Interviewer: How does an antibody grip a small site where oily side chains sit among histidines and charges of both signs?

Designer: That is the problem posed by this DUF7210 domain-containing protein from Gammaproteobacteria. Nothing here is measured in a lab: the structures are modelled, and each effect is called from the predicted interface.

Interviewer: The target sequence is MSIPKKPVPATVEVTLLKEHTHNGQKLQKDAKIKVTASQRKFLIDREIIAANSPEPAKATTTKAKG

The starting antibody Fv is VH: QVQLQESGPGLVKPSETLSLTCTVSGGSISDDDYGWGWIRQPPGKGLEWIGSIFITGFIFYNPSLKSRVTISVDTSKNQFSLKMNSMTAADTAVYYCARTDLYRDKKKKGSSSDYFQYWGQGTLVTVSS VL: QSALTQPPSVSGAPGQRVAISCTGSSANVEADRLIHWYQQLPRTAPKLLIYGNSRRPSGVPDRFSGSQSGTSASLVITGLQPEDEADYFCQSVDRSTNDIVFGTGTKVTVL

Predicted structure:
Amino acid sequence: MSIPKKPVPATVEVTLLKEHTHNGQKLQKDAKIKVTASQRKFLIDREIIAANSPEPAKATTTKAKG
Amino acid sequence: QVQLQESGPGLVKPSETLSLTCTVSGGSISDDDYGWGWIRQPPGKGLEWIGSIFITGFIFYNPSLKSRVTISVDTSKNQFSLKMNSMTAADTAVYYCARTDLYRDKKKKGSSSDYFQYWGQGTLVTVSS
Amino acid sequence: QSALTQPPSVSGAPGQRVAISCTGSSANVEADRLIHWYQQLPRTAPKLLIYGNSRRPSGVPDRFSGSQSGTSASLVITGLQPEDEADYFCQSVDRSTNDIVFGTGTKVTVL
């Protein structure tokens, strides 16, 4: 039986290619931020981070019943 | 279809704060494919981008304005808002809200650009004593 | 500061062709970036006319066309009609900052 927990989206550390404001804070090129998968896609699409930036780990699942 | 409508005061005194709201209908502000922008146009002049907000939490501001601009969303009301403090006569303009879409050219790597698909009708804000 | 320069005005008689150029002031916003175009009829909001250099949204007549070459983009109106009398703005995104940049605007007059 799994213990119920509030799910928290996985994040990964990525490196900025250019100046970017994150959570109201202005960050410089080469700064590192933690992003979710949807945030990672947003930043890649706009060339704020590199297309080969690390992906967040997928949530582990309990073994399938069937 | 998506429709946007600006609301707020038409007259602001110098040094006071402008507060505008854009109400979105026919679509959801929570759709993470789109962003929500503010653009202004002084009478008889060109368009100036103020800033854009995305539901992912990212906000972009025109660097010449960012020290006095705040853009926010209220997903429960399907609205996004603009606050601009320290208003002067130079800020007299029609203020538009708009939805951004992203164009991607799949054949040219790294080629993408935001554009404004849908616009509100605009609201004139006059800064006068 | 990045800028997109357009001619202040162009004119043509009904049925004629007019072209509007859009030229970037720096490599970050040069027309080899993706250029979008907006039409603003008198006392109305801007309306998307062309996106991604050359694509027309549904409802935009094919007498409007966009192209890009080198550092310049162009909007062409063929078969000019009285209702085309409006202001036209190009728009790009600065490559280094992701700032939205609008062109200086062009008034089209139909003679």
């Amino acid at each position: 039986m799994s213990i119920p927990k509030k799910p928290v989206p996985a994040t990964v550390e990525v490196t900025l290619l250019k100046e970017h404001t994150h959570n109201g804070q202005k960050l410089q090129k080469d700064a590192k931020i933690k992003v979710t998968a949807s945030q990672r896609k947003f930043l890649i699409d706009r060339e704020i981070i590199a297309a080969n930036s690390p992906e967040p780990a997928k949530a582990t699942t309990t073994k399938a019943k069937g | 279809q998506v429709q946007l409508q600006e609301s707020g005061p038409g007259l602001v005194k110098p040094s006071e704060t402008l507060s505008l709201t854009c109400t979105v209908s026919g679509g959801s502000i929570s759709d993470d494919d789109y962003g929500w922008g503010w653009i202004r146009q002084p009478p008889g002049k060109g368009l100036e981008w103020i800033g854009s907000i995305f539901i992912t939490g990212f906000i972009f501001y025109n660097p010449s304005l960012k020290s006095r601009v705040t853009i926010s969303v209220d997903t429960s009301k399907n609205q996004f808002s603009l606050k601009m403090n320290s208003m002067t006569a130079a800020d007299t303009a029609v203020y538009y809200c708009a939805r951004t879409d992203l164009y991607r050219d799949k054949k040219k790597k790294g080629s993408s650009s935001d554009y404004f698909q849908y616009w509100g009708q605009g609201t004139l804000v006059t800064v006068s004593s | 500061q990045s800028a997109l320069t357009q001619p202040p005005s162009v004119s043509g008689a009904p049925g004629q062709r007019v072209a509007i150029s859009c030229t970037g002031s720096s490599a970050n916003v040069e027309a080899d970036r993706l250029i979008h175009w907006y039409q603003q009829l008198p006392r109305t909001a801007p309306k998307l006319l062309i996106y991604g250099n050359s694509r027309r949204p549904s409802g935009v007549p094919d007498r409007f066309s966009g192209s890009q070459s080198g550092t310049s983009a162009s909007l062409v109106i063929t078969g000019l009609q009285p209702e085309d009398e409006a202001d036209y703005f190009c728009q790009s995104v600065d490559r280094s900052t992701n700032d939205i940049v609008f062109g200086t605007g062009t008034k089209v007059t139909v003679l």

Numbering runs sequentially along each chain. HC and LC mark the binder's heavy and light chains, and unmarked residues are the target's. Each round is compared with the incumbent, the best design so far. What happens with HC phenylalanine 58 to tyrosine, in CDR-H2?

Designer: The phenylalanine nestles among His20, His22, Gln39, Phe42 and Leu43. Predicted binding is improved, and this becomes the incumbent. Tyrosine keeps those contacts and adds a hydrogen bond to His22, the likely source of the gain. Nearby, HC Thr56 trades its backbone bond to Gln39 for contact with Phe42.

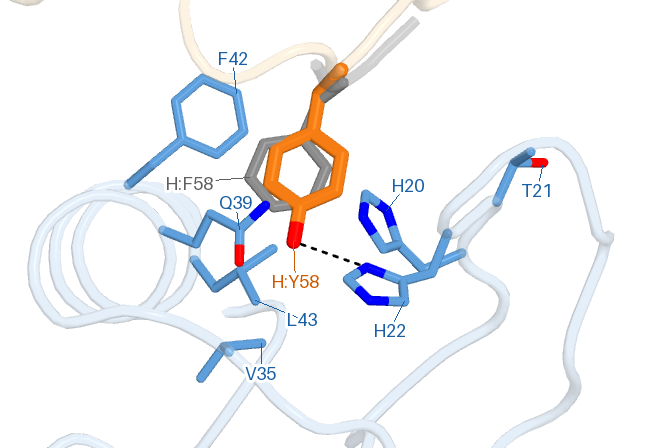
HC phenylalanine 58 to tyrosine near His20, His22 and Phe42, with the old side chain gray, the new orange and the target blue. These views use one predicted model apiece and draw its polar contacts as dashes; the text follows the consensus of the predictions, so the two can differ.

Interviewer: And HC tyrosine 58 to tryptophan, replacing the ring bonded to His22?

Designer: It underperforms in silico. Tryptophan reaches Thr21 and Ile33 but gives up Gln39 and the His22 bond, suggesting that the larger ring sits differently.

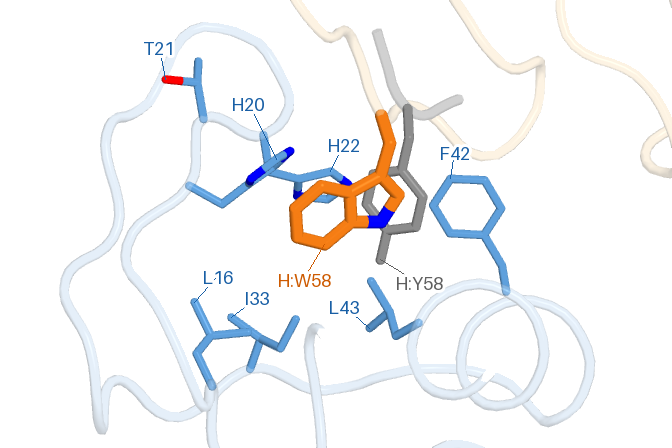
HC tyrosine 58 to tryptophan, with His20, Thr21, His22 and Ile33.

Interviewer: What about HC arginine 104 to proline, in CDR-H3, with LC serine 96 to isoleucine, in CDR-L3?

Designer: The arginine forms a salt bridge with Asp45, close to the like-charged Lys41, while the serine grazes Lys18. The pair is predicted to be severely damaging. No reliable binding arrangement emerges. Proline removes the charge and may distort the loop, though either mutation could be responsible.

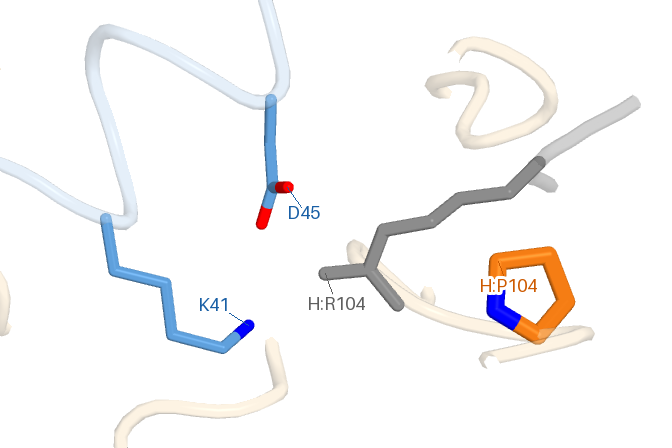
HC arginine 104 to proline, laid onto the earlier pose, near Lys41 and Asp45.

Interviewer: HC serine 111 to threonine and HC serine 112 to asparagine, both in CDR-H3?

Designer: The first skims Glu47, and the second hydrogen-bonds to Asp45's backbone. This variant is expected to be a stronger binder, so both mutations carry forward. The new residues make the same contacts, leaving the gain unexplained.

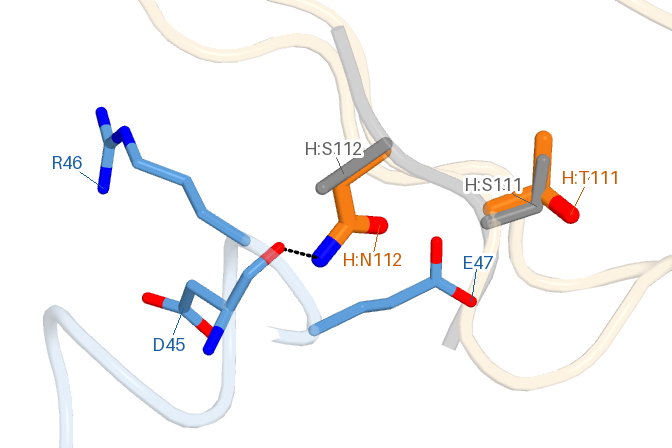
HC serine 111 to threonine and serine 112 to asparagine, beside Asp45, Arg46 and Glu47.

Interviewer: How does HC tyrosine 58 to phenylalanine fare with HC arginine 104 to lysine?

Designer: They bond to His22 and Asp45 respectively. Predicted binding is reduced. Lysine preserves the salt bridge, but the His22 bond disappears. That fits the first round, although lysine may share the blame.

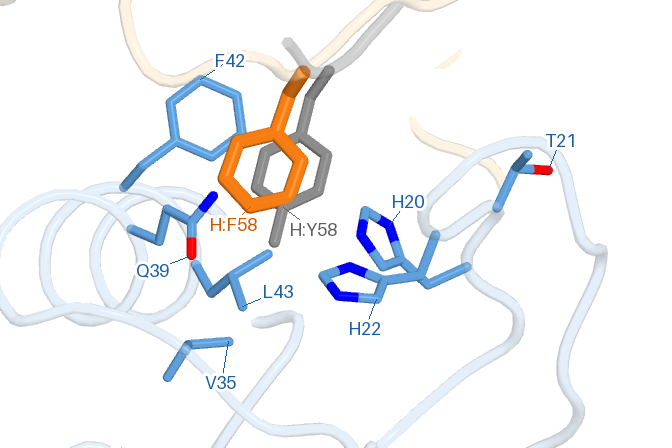
HC tyrosine 58 to phenylalanine, with His20, His22, Gln39 and Phe42.

Interviewer: Take HC leucine 102 to threonine, in CDR-H3, plus LC serine 96 to glycine.

Designer: The leucine rests against Asp45, and the serine just reaches Lys18. The variant is predicted to bind much more weakly. Threonine only brushes Arg46, and HC Asn112 loses its bond to Asp45's backbone. A shorter, polar side chain may leave a gap, while glycine could loosen its own loop.

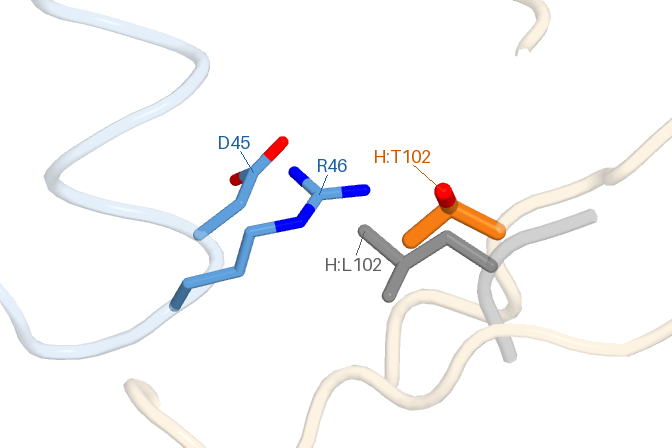
HC leucine 102 to threonine, beside Asp45 and Arg46.

Interviewer: What of LC arginine 95 to glutamate, in CDR-L3?

Designer: In the incumbent, its backbone bonds to Lys18 and its side chain pairs with Glu47. The reversal is predicted to be damaging. Glutamate pairs with Lys18 and the pose shifts, bringing HC Asp32 and HC Asp33 to Lys41 but separating HC Arg104 from Asp45. The new salt bridges apparently don't repay those lost.

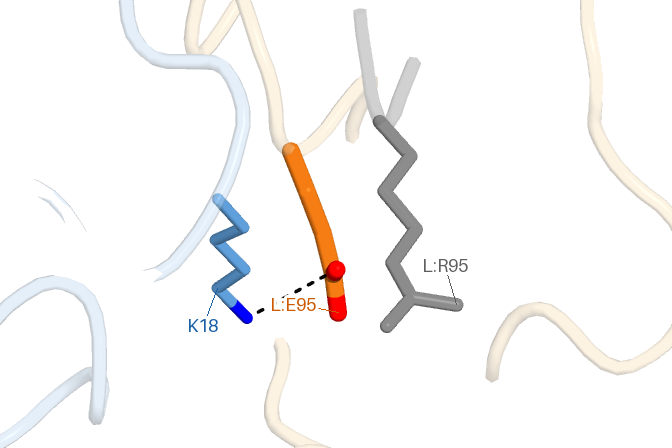
LC arginine 95 to glutamate near Lys18, with the old binder laid onto the new pose.

Interviewer: HC threonine 56 to phenylalanine, together with HC glycine 110 to aspartate?

Designer: The threonine leans on Phe42, and the glycine lies at the fringe of Glu47. A weaker binder is expected. The new ring finds no lasting contact, and aspartate puts negative charge near Glu47. Either could hurt.

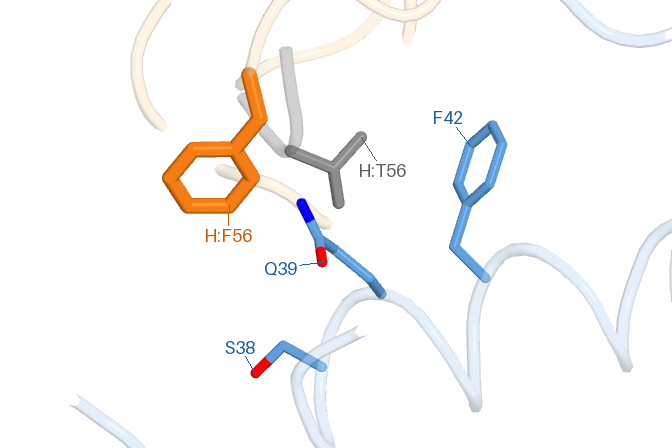
HC threonine 56 to phenylalanine, with Ser38, Gln39 and Phe42.

Interviewer: How about HC tyrosine 58 to leucine, in the pocket by the histidines?

Designer: Predicted binding is sharply reduced. Leucine keeps Phe42 and Leu43 but loses both histidines and Gln39. Hydrophobicity alone seems insufficient for this partly polar pocket.

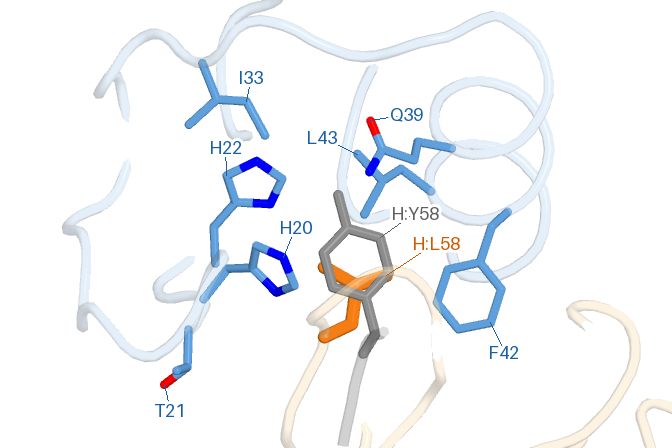
HC tyrosine 58 to leucine, with His20, His22, Phe42 and Leu43.

Interviewer: And HC threonine 56 to valine with LC serine 96 to arginine?

Designer: The old residues touch Phe42 and, faintly, Lys18. The combination is predicted to bind more tightly and becomes the incumbent. HC Val56 contacts Ser38 and Phe42, and its backbone bonds to Gln39, while LC Arg96 still only grazes Lys18. Swapping a hydroxyl for a methyl plausibly suits Phe42, but the credit can't be divided.

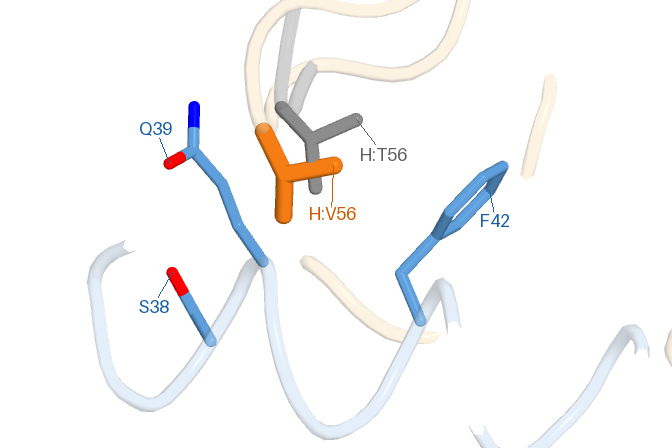
HC threonine 56 to valine, beside Ser38, Gln39 and Phe42.

Interviewer: What follows from HC tyrosine 58 to phenylalanine plus HC asparagine 112 to phenylalanine?

Designer: These hydrogen-bond to His22 and Asp45's backbone. The variant underperforms in silico. Both bonds vanish, HC Phe112 lies against Arg46 and Glu47, and HC Arg104 switches from Asp45 to Glu47, which LC Arg95 lets go. The added bulk may disturb the charge pairing.

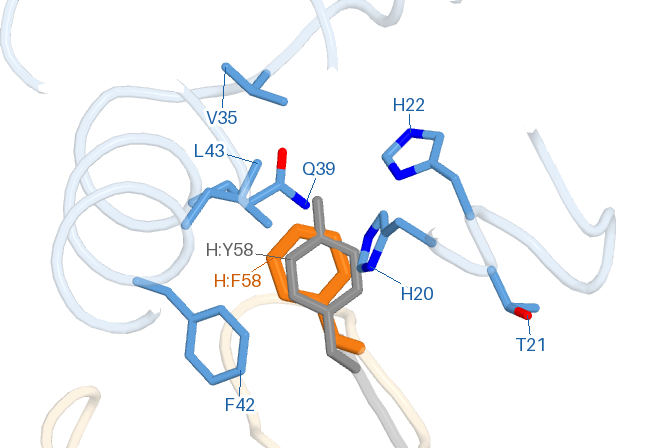
HC tyrosine 58 to phenylalanine, among His20, His22, Phe42 and Leu43.

Interviewer: HC tyrosine 58 to tryptophan with HC leucine 102 to threonine?

Designer: The tyrosine fills the histidine pocket, and the leucine now covers Asp45 and Arg46. Predicted binding falls steeply. The model cannot place the binder with confidence, perhaps because two parts of the interface are disturbed together.

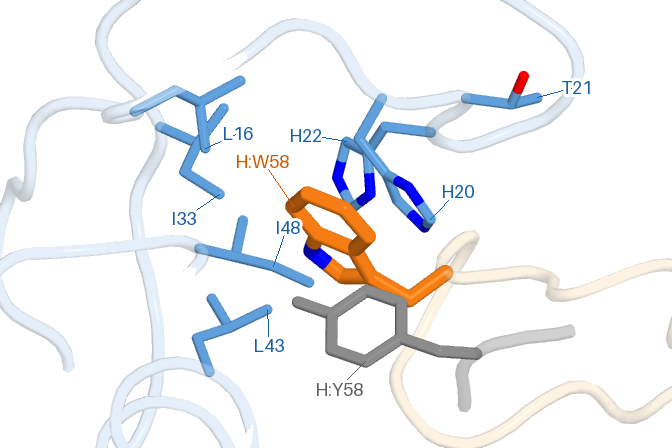
HC tyrosine 58 to tryptophan, with His20, His22, Ile33 and Leu43.

Interviewer: Consider HC leucine 102 to phenylalanine and HC glycine 110 to phenylalanine.

Designer: The leucine meets Asp45 and Arg46, and the glycine hardly reaches Glu47. A far weaker binder is expected. Both rings contact those same partners, yet HC Arg104 loses its bridge to Asp45. One or both may crowd the loop.

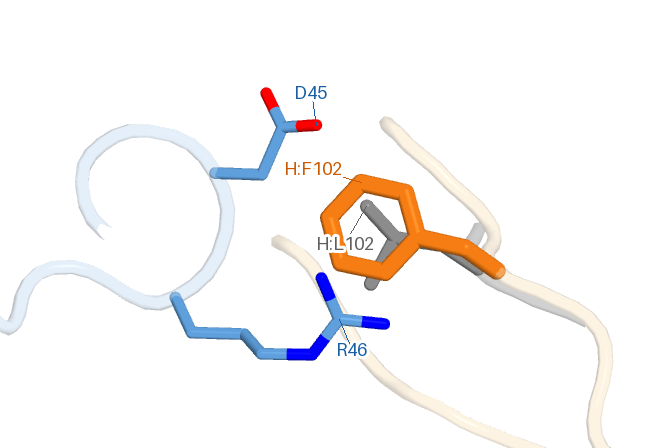
HC leucine 102 to phenylalanine, beside Asp45 and Arg46.

Interviewer: What about HC aspartate 114 to serine, with LC arginine 96 to lysine?

Designer: The aspartate, in CDR-H3, pairs with Arg46, and the arginine skims Lys18. Together the mutations are predicted to be damaging. Serine scarcely reaches Arg46, and HC Leu102 loses hold of it too. Lysine's contact is unchanged, so the missing salt bridge is the likelier cause.

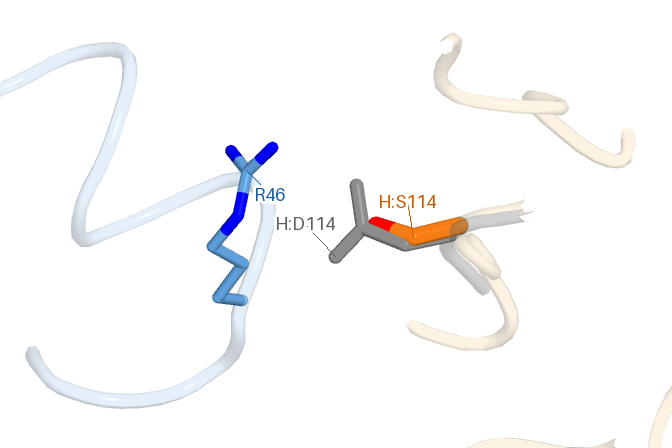
HC aspartate 114 to serine, near Arg46.

Interviewer: And HC tyrosine 58 to asparagine, where the ring spans His20 to Leu43?

Designer: It is predicted to bind more weakly. Asparagine bonds to His20 and touches Phe42 but leaves the other partners. That bond may explain why the drop is milder than with leucine.

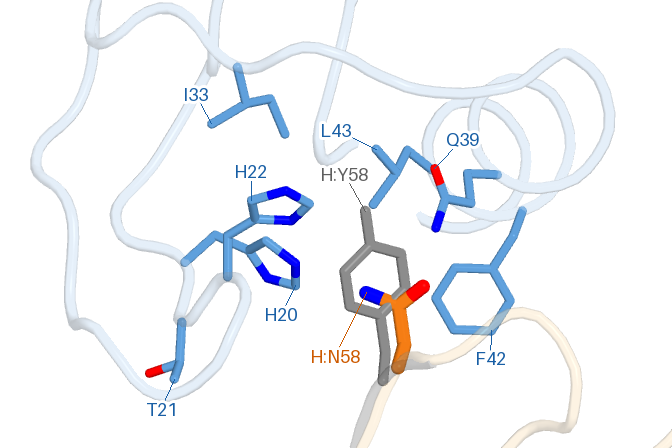
HC tyrosine 58 to asparagine, with His20, His22 and Phe42.

Interviewer: HC tyrosine 58 to phenylalanine, paired with LC arginine 96 to serine?

Designer: One bonds to His22, and the other brushes Lys18. Restoring these starting residues underperforms in silico. Serine still brushes Lys18, whereas phenylalanine loses His22 altogether, which again points toward the hydroxyl without isolating it.

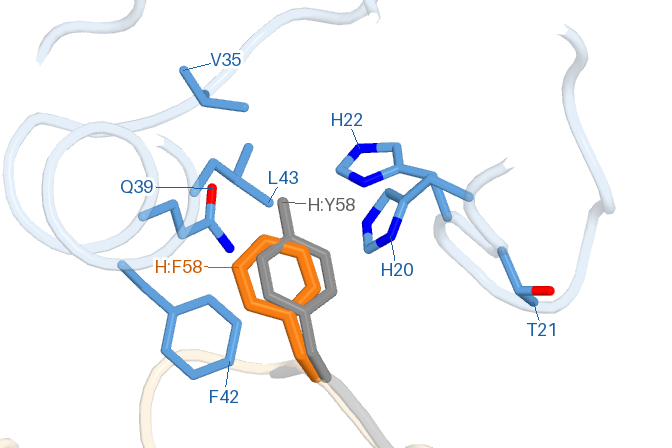
HC tyrosine 58 to phenylalanine, near His20, His22 and Gln39.

Interviewer: What happens with HC valine 56 to alanine and HC arginine 104 to isoleucine?

Designer: The valine contacts Ser38 and Phe42 and bonds to Gln39, while the arginine pairs with Asp45. Predicted binding is greatly reduced. Alanine keeps the backbone bond but loses Phe42, isoleucine finds no stable partner, and LC Asn98 drops its bonds to Lys18 and Arg46. Lost packing and lost charge may both contribute.

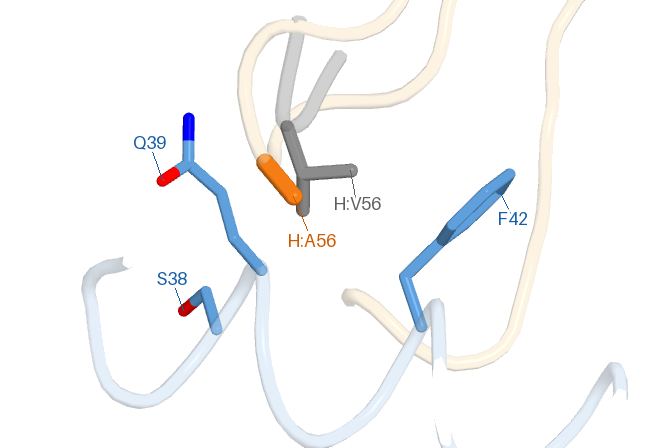
HC valine 56 to alanine, with Ser38, Gln39 and Phe42.

Interviewer: Which design comes out best?

Designer: The round ten incumbent, carrying HC Val56, HC Tyr58, HC Thr111, HC Asn112 and LC Arg96. Its interface is modelled confidently, and it is predicted to bind far more tightly than the start.

Its sequence is VH: QVQLQESGPGLVKPSETLSLTCTVSGGSISDDDYGWGWIRQPPGKGLEWIGSIFIVGYIFYNPSLKSRVTISVDTSKNQFSLKMNSMTAADTAVYYCARTDLYRDKKKKGTNSDYFQYWGQGTLVTVSS VL: QSALTQPPSVSGAPGQRVAISCTGSSANVEADRLIHWYQQLPRTAPKLLIYGNSRRPSGVPDRFSGSQSGTSASLVITGLQPEDEADYFCQSVDRRTNDIVFGTGTKVTVL

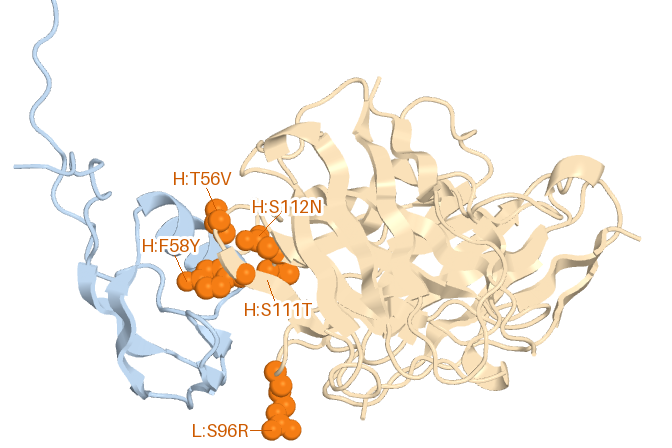
The whole final complex, target pale blue and binder pale orange, with side chains that differ from the start as orange spheres.

Interviewer: So what does this target want?

Designer: The predictions favor tyrosine at HC 58, whose ring fills the pocket while its hydroxyl can reach His22. Around it, HC Phe54, HC Phe60 and a compact HC Val56 cover Phe42.

Along the charged stretch, they favor complementary partners: HC Arg104 for Asp45, HC Asp114 for Arg46 and LC Arg95 for Glu47. HC Leu102 supplies medium-sized nonpolar packing, while the amides of HC Asn112 and LC Asn98 suit hydrogen bonding to exposed backbone. Apart from HC 58 and LC 95, these preferences rest on paired mutations or modelled contacts alone.

They argue against other ring sizes or ringless residues at HC 58 and against charge reversal at LC 95. More tentatively, avoid extra aromatic bulk at HC 56 or in CDR-H3, threonine at HC 102, and uncharged residues at HC 104 or HC 114.